# Designing a minibinder for ribosomal protein bS6

The target is small ribosomal subunit protein bS6 from Verrucomicrobiota.

Target sequence: MKKYTATFILDTRSYQDPVENLIERLKGVMESVGCKIENVENMGQRAFARTTDKKFPAGIYVRIKFEGPASANSQIKEKLRLDKTVNRVLVLAD

Starting binder: SSEEAKELYAAWEKLMDRLTELVEMVNEKRGDLEEIKRAVRELAKAMIELVERGEELAKGGDEVIEFILEYMRLDLEVLERLERQVMAQ

Every structure and outcome here is a computed prediction, with no binding measured.

## Helix 3 and the target's strands and loops

Q: What does V78→R do in the binder's third helix?

A: The calculation strongly disfavors it. Valine rests against T7 on a target strand, and with arginine the binder cannot be placed reliably. A long, charged side chain probably fits poorly where a small, nonpolar one sat.

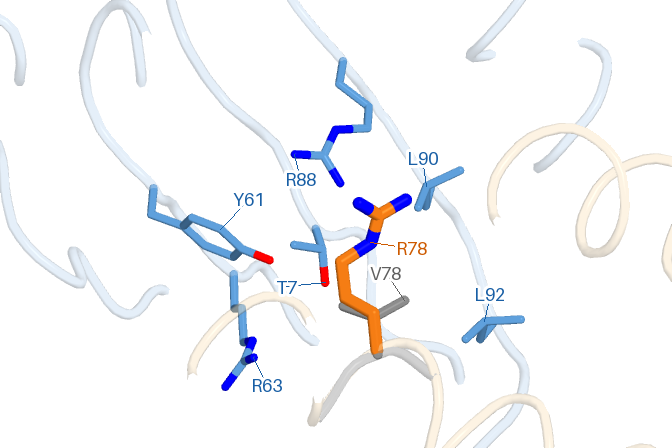
V78→R overlaid on the earlier pose, with the old side chain gray, the new one orange and target residues, including T7 and L90, blue. These views use one predicted model apiece and draw its polar contacts as dashes; some don't hold up in repeat predictions, and the text doesn't count them.

Q: How does F67→T fare?

A: The predicted effect is large and positive, and this candidate becomes the running best. Phenylalanine lies against the target's R50, whereas threonine only grazes its loop residues A47 and T51. Such light contacts do not explain the gain, though removing a bulky ring may let the helix settle more comfortably.

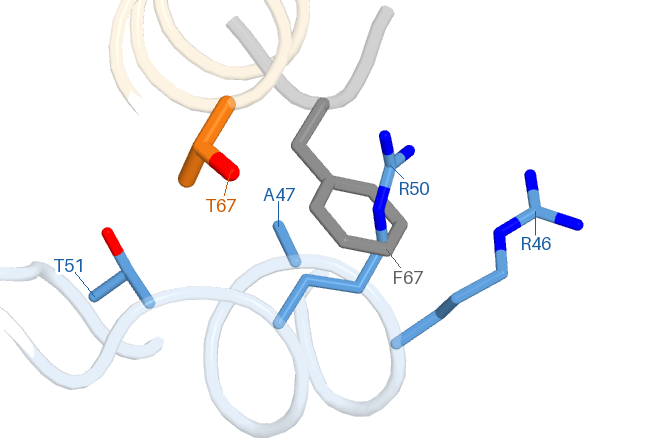
F67→T beside target residues A47, R50 and T51.

Q: What happens with E70→P?

A: The prediction hardly moves, and the running best stays. The glutamate's faint touch on target A47 disappears. Elsewhere, binder K6 gains a salt bridge to target D53, while binder Y71 loses its hold on target G59. Proline often disrupts helices, but appears tolerated here.

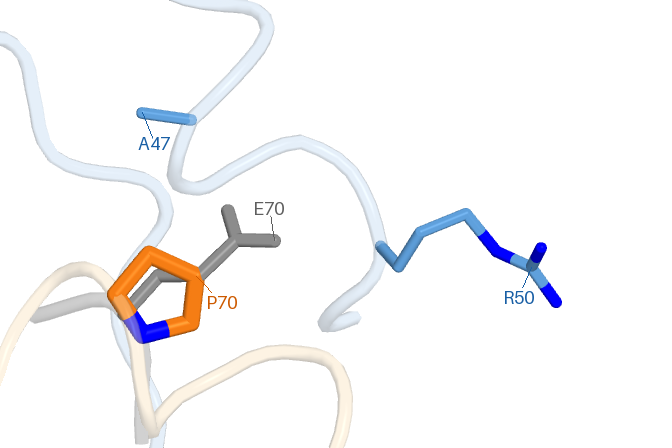
E70→P near target residues A47 and R50.

## Helices 1 and 3 across the binding face

Q: What comes of N27→Q + Y71→E + V78→E + Q85→K?

A: This candidate is strongly disfavored, with no dependable pose. In the running best, N27 and Y71 hydrogen-bond to the target backbone at V91 and G59, V78 sits against target T7 and L90, and Q85 makes only marginal contact. A charge at 78 is again a suspect, but the other substitutions could contribute.

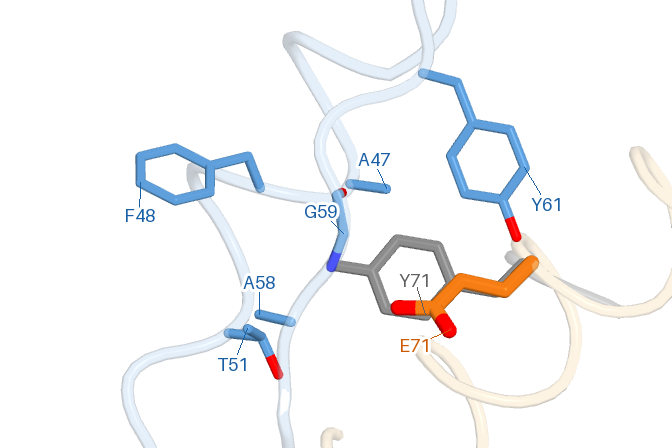
Y71→E overlaid on the earlier pose, near target F48, G59 and Y61.

Q: And A5→E + V23→I + E70→R + D75→E?

A: The predicted effect is negative. Binder E5 adds a salt bridge to target K55, I23 still meets target L90 and L92, and E75 keeps the hydrogen bond to target Y61. Binder R70 finds no lasting partner, and T20 stops resting on target L90. With so much preserved, the contacts offer no clear cause.

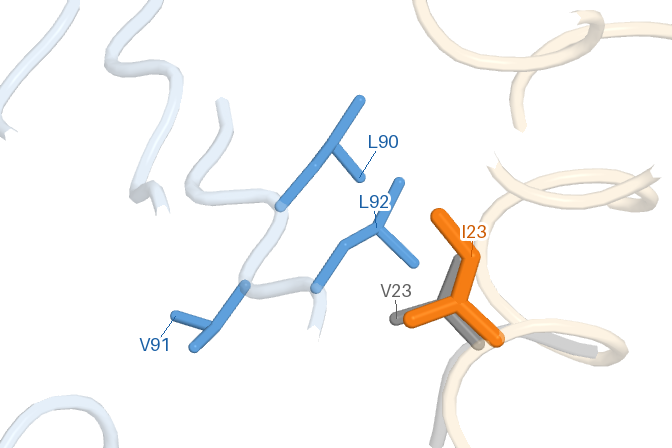
V23→I beside target L90, V91 and L92.

Q: How does the calculation treat Y9→S + T20→V + E24→D + L82→D?

A: It disfavors the set heavily and finds no trustworthy placement. The substitutions remove a ring lying on target F56 and P57, delete a hydroxyl at the position bonded to target R88, shorten the acid paired with target K77, and put a charge beside target L92. Lost nonpolar contact is a plausible cause, though none is isolated.

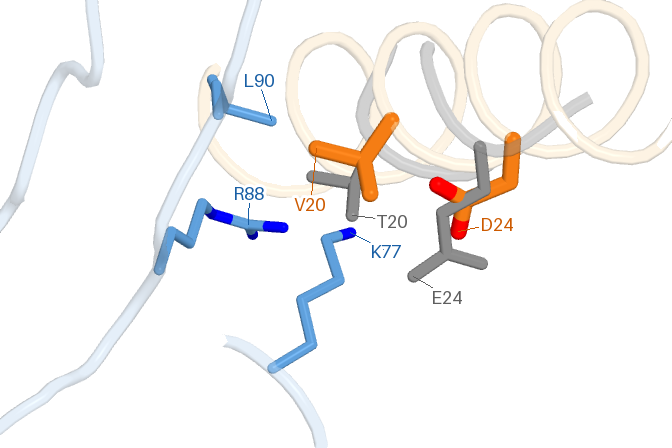
T20→V + E24→D overlaid on the earlier pose, with target K77, R88 and L90.

Q: What follows from E13→L + D17→T + V64→M + E70→K?

A: A large negative effect is predicted. Binder E13 and D17 both form salt bridges with target R88, and neither replacement keeps a steady contact. Position 64 moves from target F56 to F48, while K70 reaches target Q45. Stripping the acids from around the arginine probably hurts, as may the reduced cover on F56.

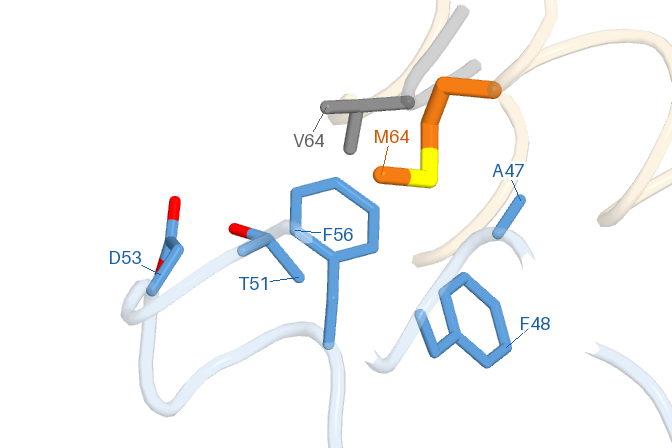
V64→M among target residues including F48 and F56.

Q: Where does L19→A + V23→L + E66→M + E77→D lead?

A: It is strongly disfavored, leaving the binder's position uncertain. Beforehand, L19 brushes target L90, V23 nestles against target L90 and L92, E77 pairs with target R63, and E66 has no regular partner. Reshaping the nonpolar patch or shortening the acid could each spoil the fit.

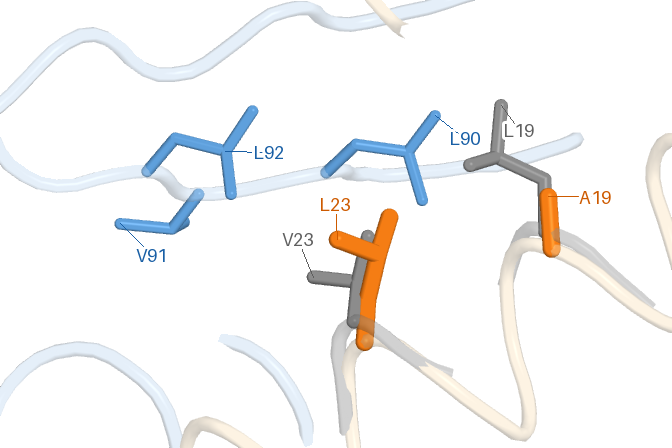
L19→A + V23→L overlaid on the earlier pose, beside target L90, V91 and L92.

Q: What about D17→M + E24→K + E70→D + D75→I?

A: The predicted effect is strongly negative. Positions 17 and 24 give up their salt bridges to target R88 and K77, and position 75 loses its hydrogen bond to target Y61. A new bridge from D70 to target R50 apparently cannot compensate. Binder K24 also places a positive charge near the target's lysine, which may add repulsion.

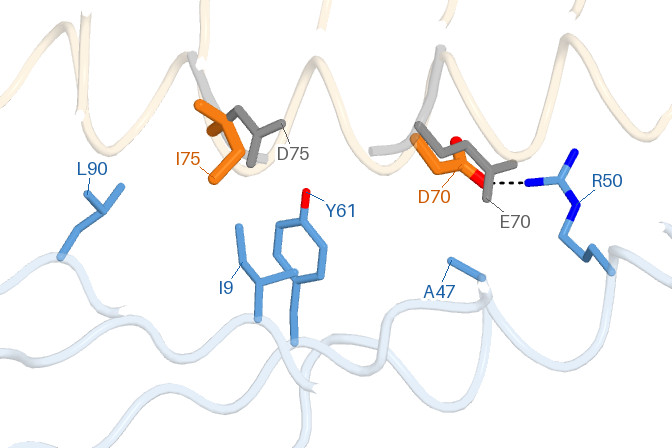
E70→D + D75→I with target I9, R50 and Y61.

Q: How does M16→Y + I68→T + E77→D + R81→L turn out?

A: The calculation disfavors it by a wide margin, and no reliable complex emerges. In the running best, M16 lies along target R88, I68 against target F56, and E77 pairs with target R63. Removing R81 might ease repulsion from target K65, but any such benefit seems outweighed by the other changes.

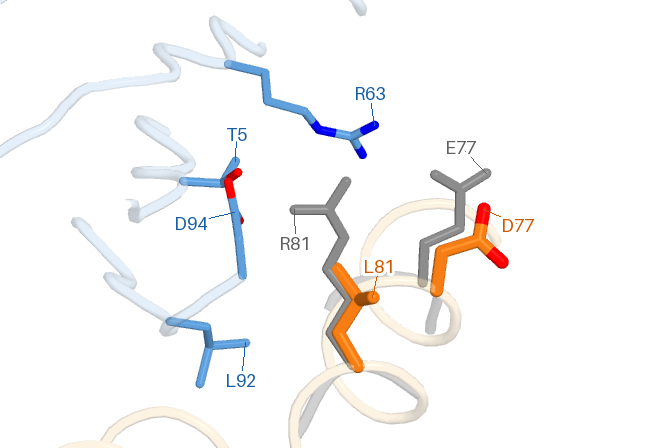
E77→D + R81→L overlaid on the earlier pose, near target T5, R63 and D94.

Q: What is the effect of Y9→I + V64→Q + T67→Q + V78→W?

A: It is large and negative in the prediction, with the pose unresolved. Binder Y9 and V64 both cover target F56 beforehand, and T67 skims the nearby loop. Tryptophan may be too big for the space V78 fills against target T7 and L90, although this candidate cannot establish that.

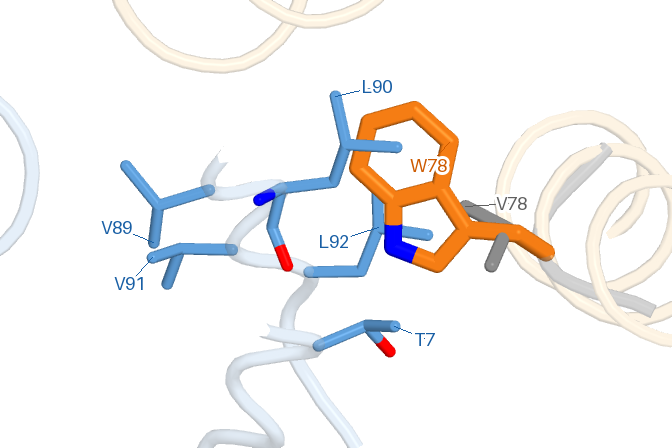
V78→W overlaid on the earlier pose, beside target T7, L90 and L92.

## Around the target's Y61 and F56

Q: What does E24→D + E70→P + Y71→G + L74→I do?

A: The calculation favors it, and all four substitutions enter the running best. D24 keeps the salt bridge to target K77, while P70 has no stable partner. Binder Y71 lies against target G59 and Y61, whereas glycine makes a backbone hydrogen bond with Y61. I74 holds on to target Y61 and adds M43.

Losing the ring may let helix 3 fit more closely. Proline alone was neutral earlier, which points toward the other substitutions or their combination, but none can take individual credit.

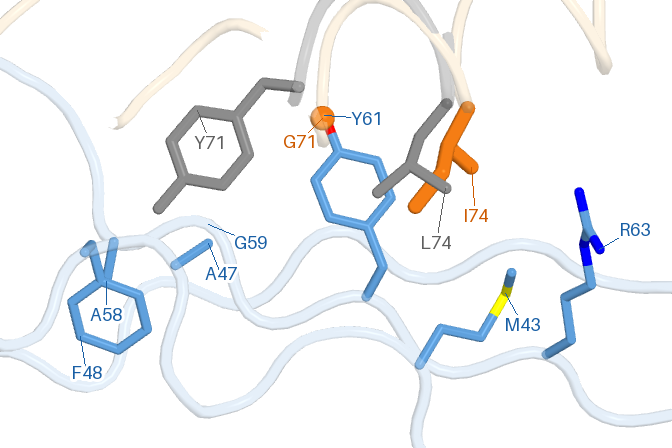
Y71→G + L74→I with target M43, G59 and Y61.

Q: How does Y9→G + E13→Q + R73→H + L82→F compare?

A: Its predicted effect is negative. Position 9 lets go of target F56 and P57, and position 13 leaves target R88 for R50. The binder shifts, bringing its W12 and I68 against target A49. F82 still meets target L92, and position 73 stays out of contact. The lost helix 1 contacts may have helped hold the earlier orientation.

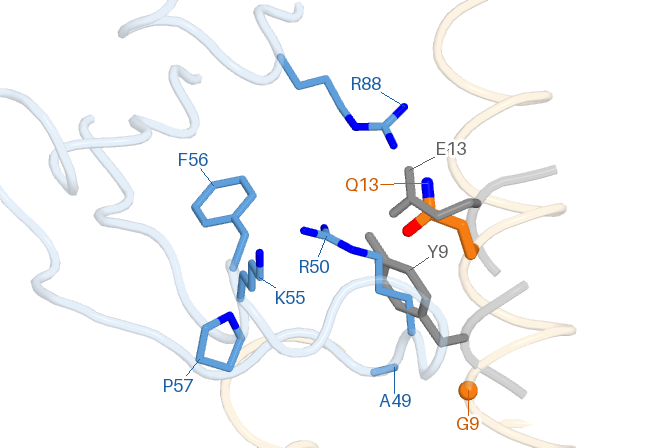
Y9→G + E13→Q with target R50, F56, P57 and R88.

Q: What results from M16→E + E63→Y + I74→Y + L82→K?

A: The candidate is heavily disfavored and cannot be docked with confidence. Binder E63 has no steady contact to lose, but M16 leans on target R88, I74 on target M43 and Y61, and L82 on target L92. Adding charge or bulk at these nonpolar positions probably disturbs their packing.

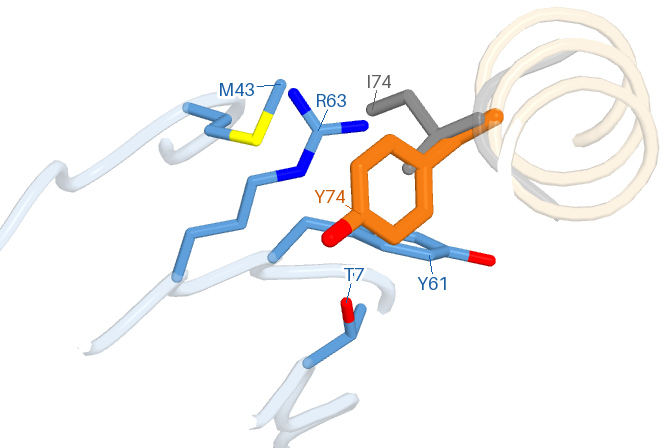
I74→Y overlaid on the earlier pose, near target M43, Y61 and R63.

Q: What does D75→I do by itself?

A: The predicted effect is neutral, so the running best keeps aspartate. Isoleucine still touches target Y61, although the hydrogen bonds to it from binder positions 75 and 71 disappear. Binder L19 gains contact with target L90, perhaps offsetting them. This suggests that the earlier set containing D75→I suffered mainly from its other substitutions, though the surrounding sequence has since changed.

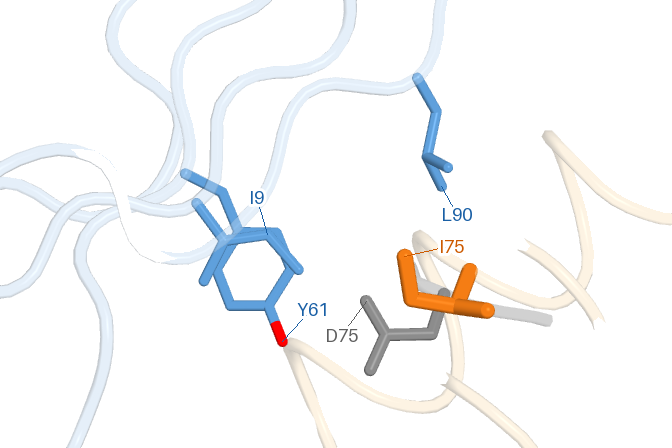
D75→I beside target I9, Y61 and L90.

Q: And Y9→H?

A: The calculation is essentially indifferent, and tyrosine stays. Histidine keeps the contact with target F56 but drops the one with P57. A smaller aromatic ring seems sufficient at this loop.

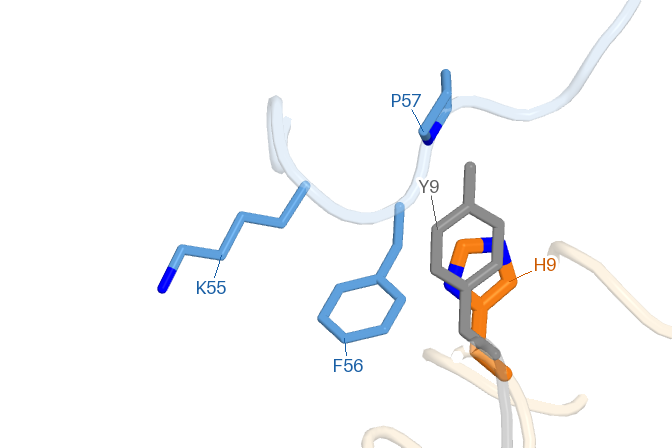
Y9→H beside target K55, F56 and P57.

Q: How does S2→R + Y9→W + E13→N + Q85→L fare?

A: It comes out about level in the calculation and is not carried forward. W9 covers target F56 and P57 and hydrogen-bonds to the backbone of target K55. L85 settles against target L92, while R2 only skims the target loop. N13 keeps the backbone hydrogen bond with target R88 but loses the salt bridge, so gains and losses may cancel.

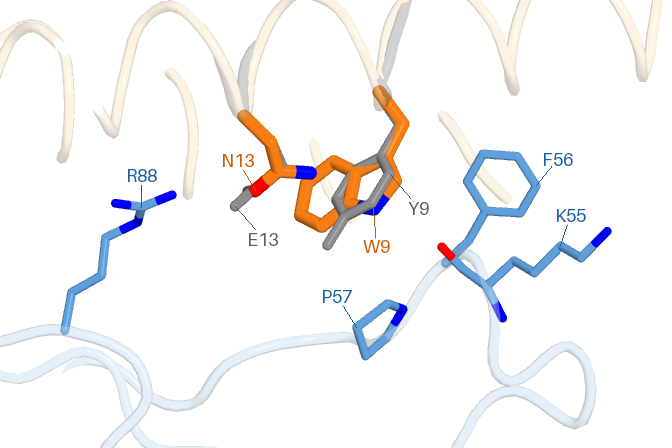
Y9→W + E13→N with target K55, F56, P57 and R88.

## The whole interface

The best design overall carries E24→D + F67→T + E70→P + Y71→G + L74→I. The calculation strongly favors it over the start and models its interface with confidence.

Final sequence: SSEEAKELYAAWEKLMDRLTELVDMVNEKRGDLEEIKRAVRELAKAMIELVERGEELAKGGDEVIETILPGMRIDLEVLERLERQVMAQ

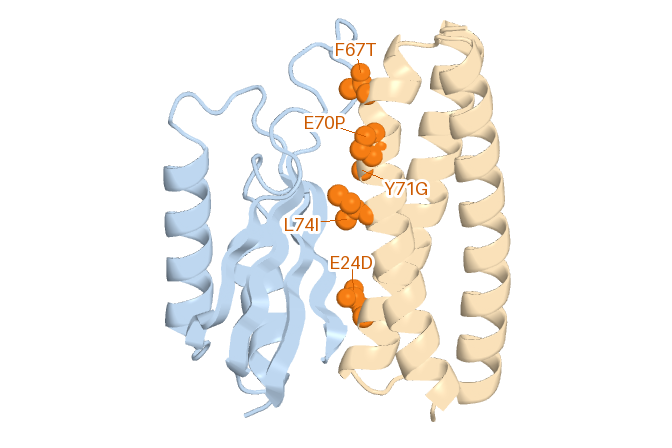
The final complex, with the target pale blue, the binder pale orange and side chains that differ from the start as orange spheres.

The predictions favor compact nonpolar side chains over the target's strands: binder V23, V78 and L82 against target T7, L90 and L92, and binder I74 against target Y61 and neighboring M43. At the target's F56 loop, they favor nonpolar V64 and I68 on the binder and a ring at position 9, where tyrosine and histidine fare alike and tryptophan appears acceptable.

Around these patches, the favored design sets acids opposite the target's positive charges: E13 and D17 face target R88, D24 faces target K77, and E77 faces target R63. Binder M16 and T20 also engage target R88, N27 bonds to the backbone of target V91, and R81 pairs with target D94. Position 75 accepts either aspartate or isoleucine.

The predictions also prefer threonine to phenylalanine at binder position 67, and favor glycine at 71 as part of a group. The clearest thing to avoid is arginine at 78. On the weaker evidence of combined substitutions, they also discourage other charged or bulky residues there, charge at 82, and removing several of helix 1's salt bridges at once.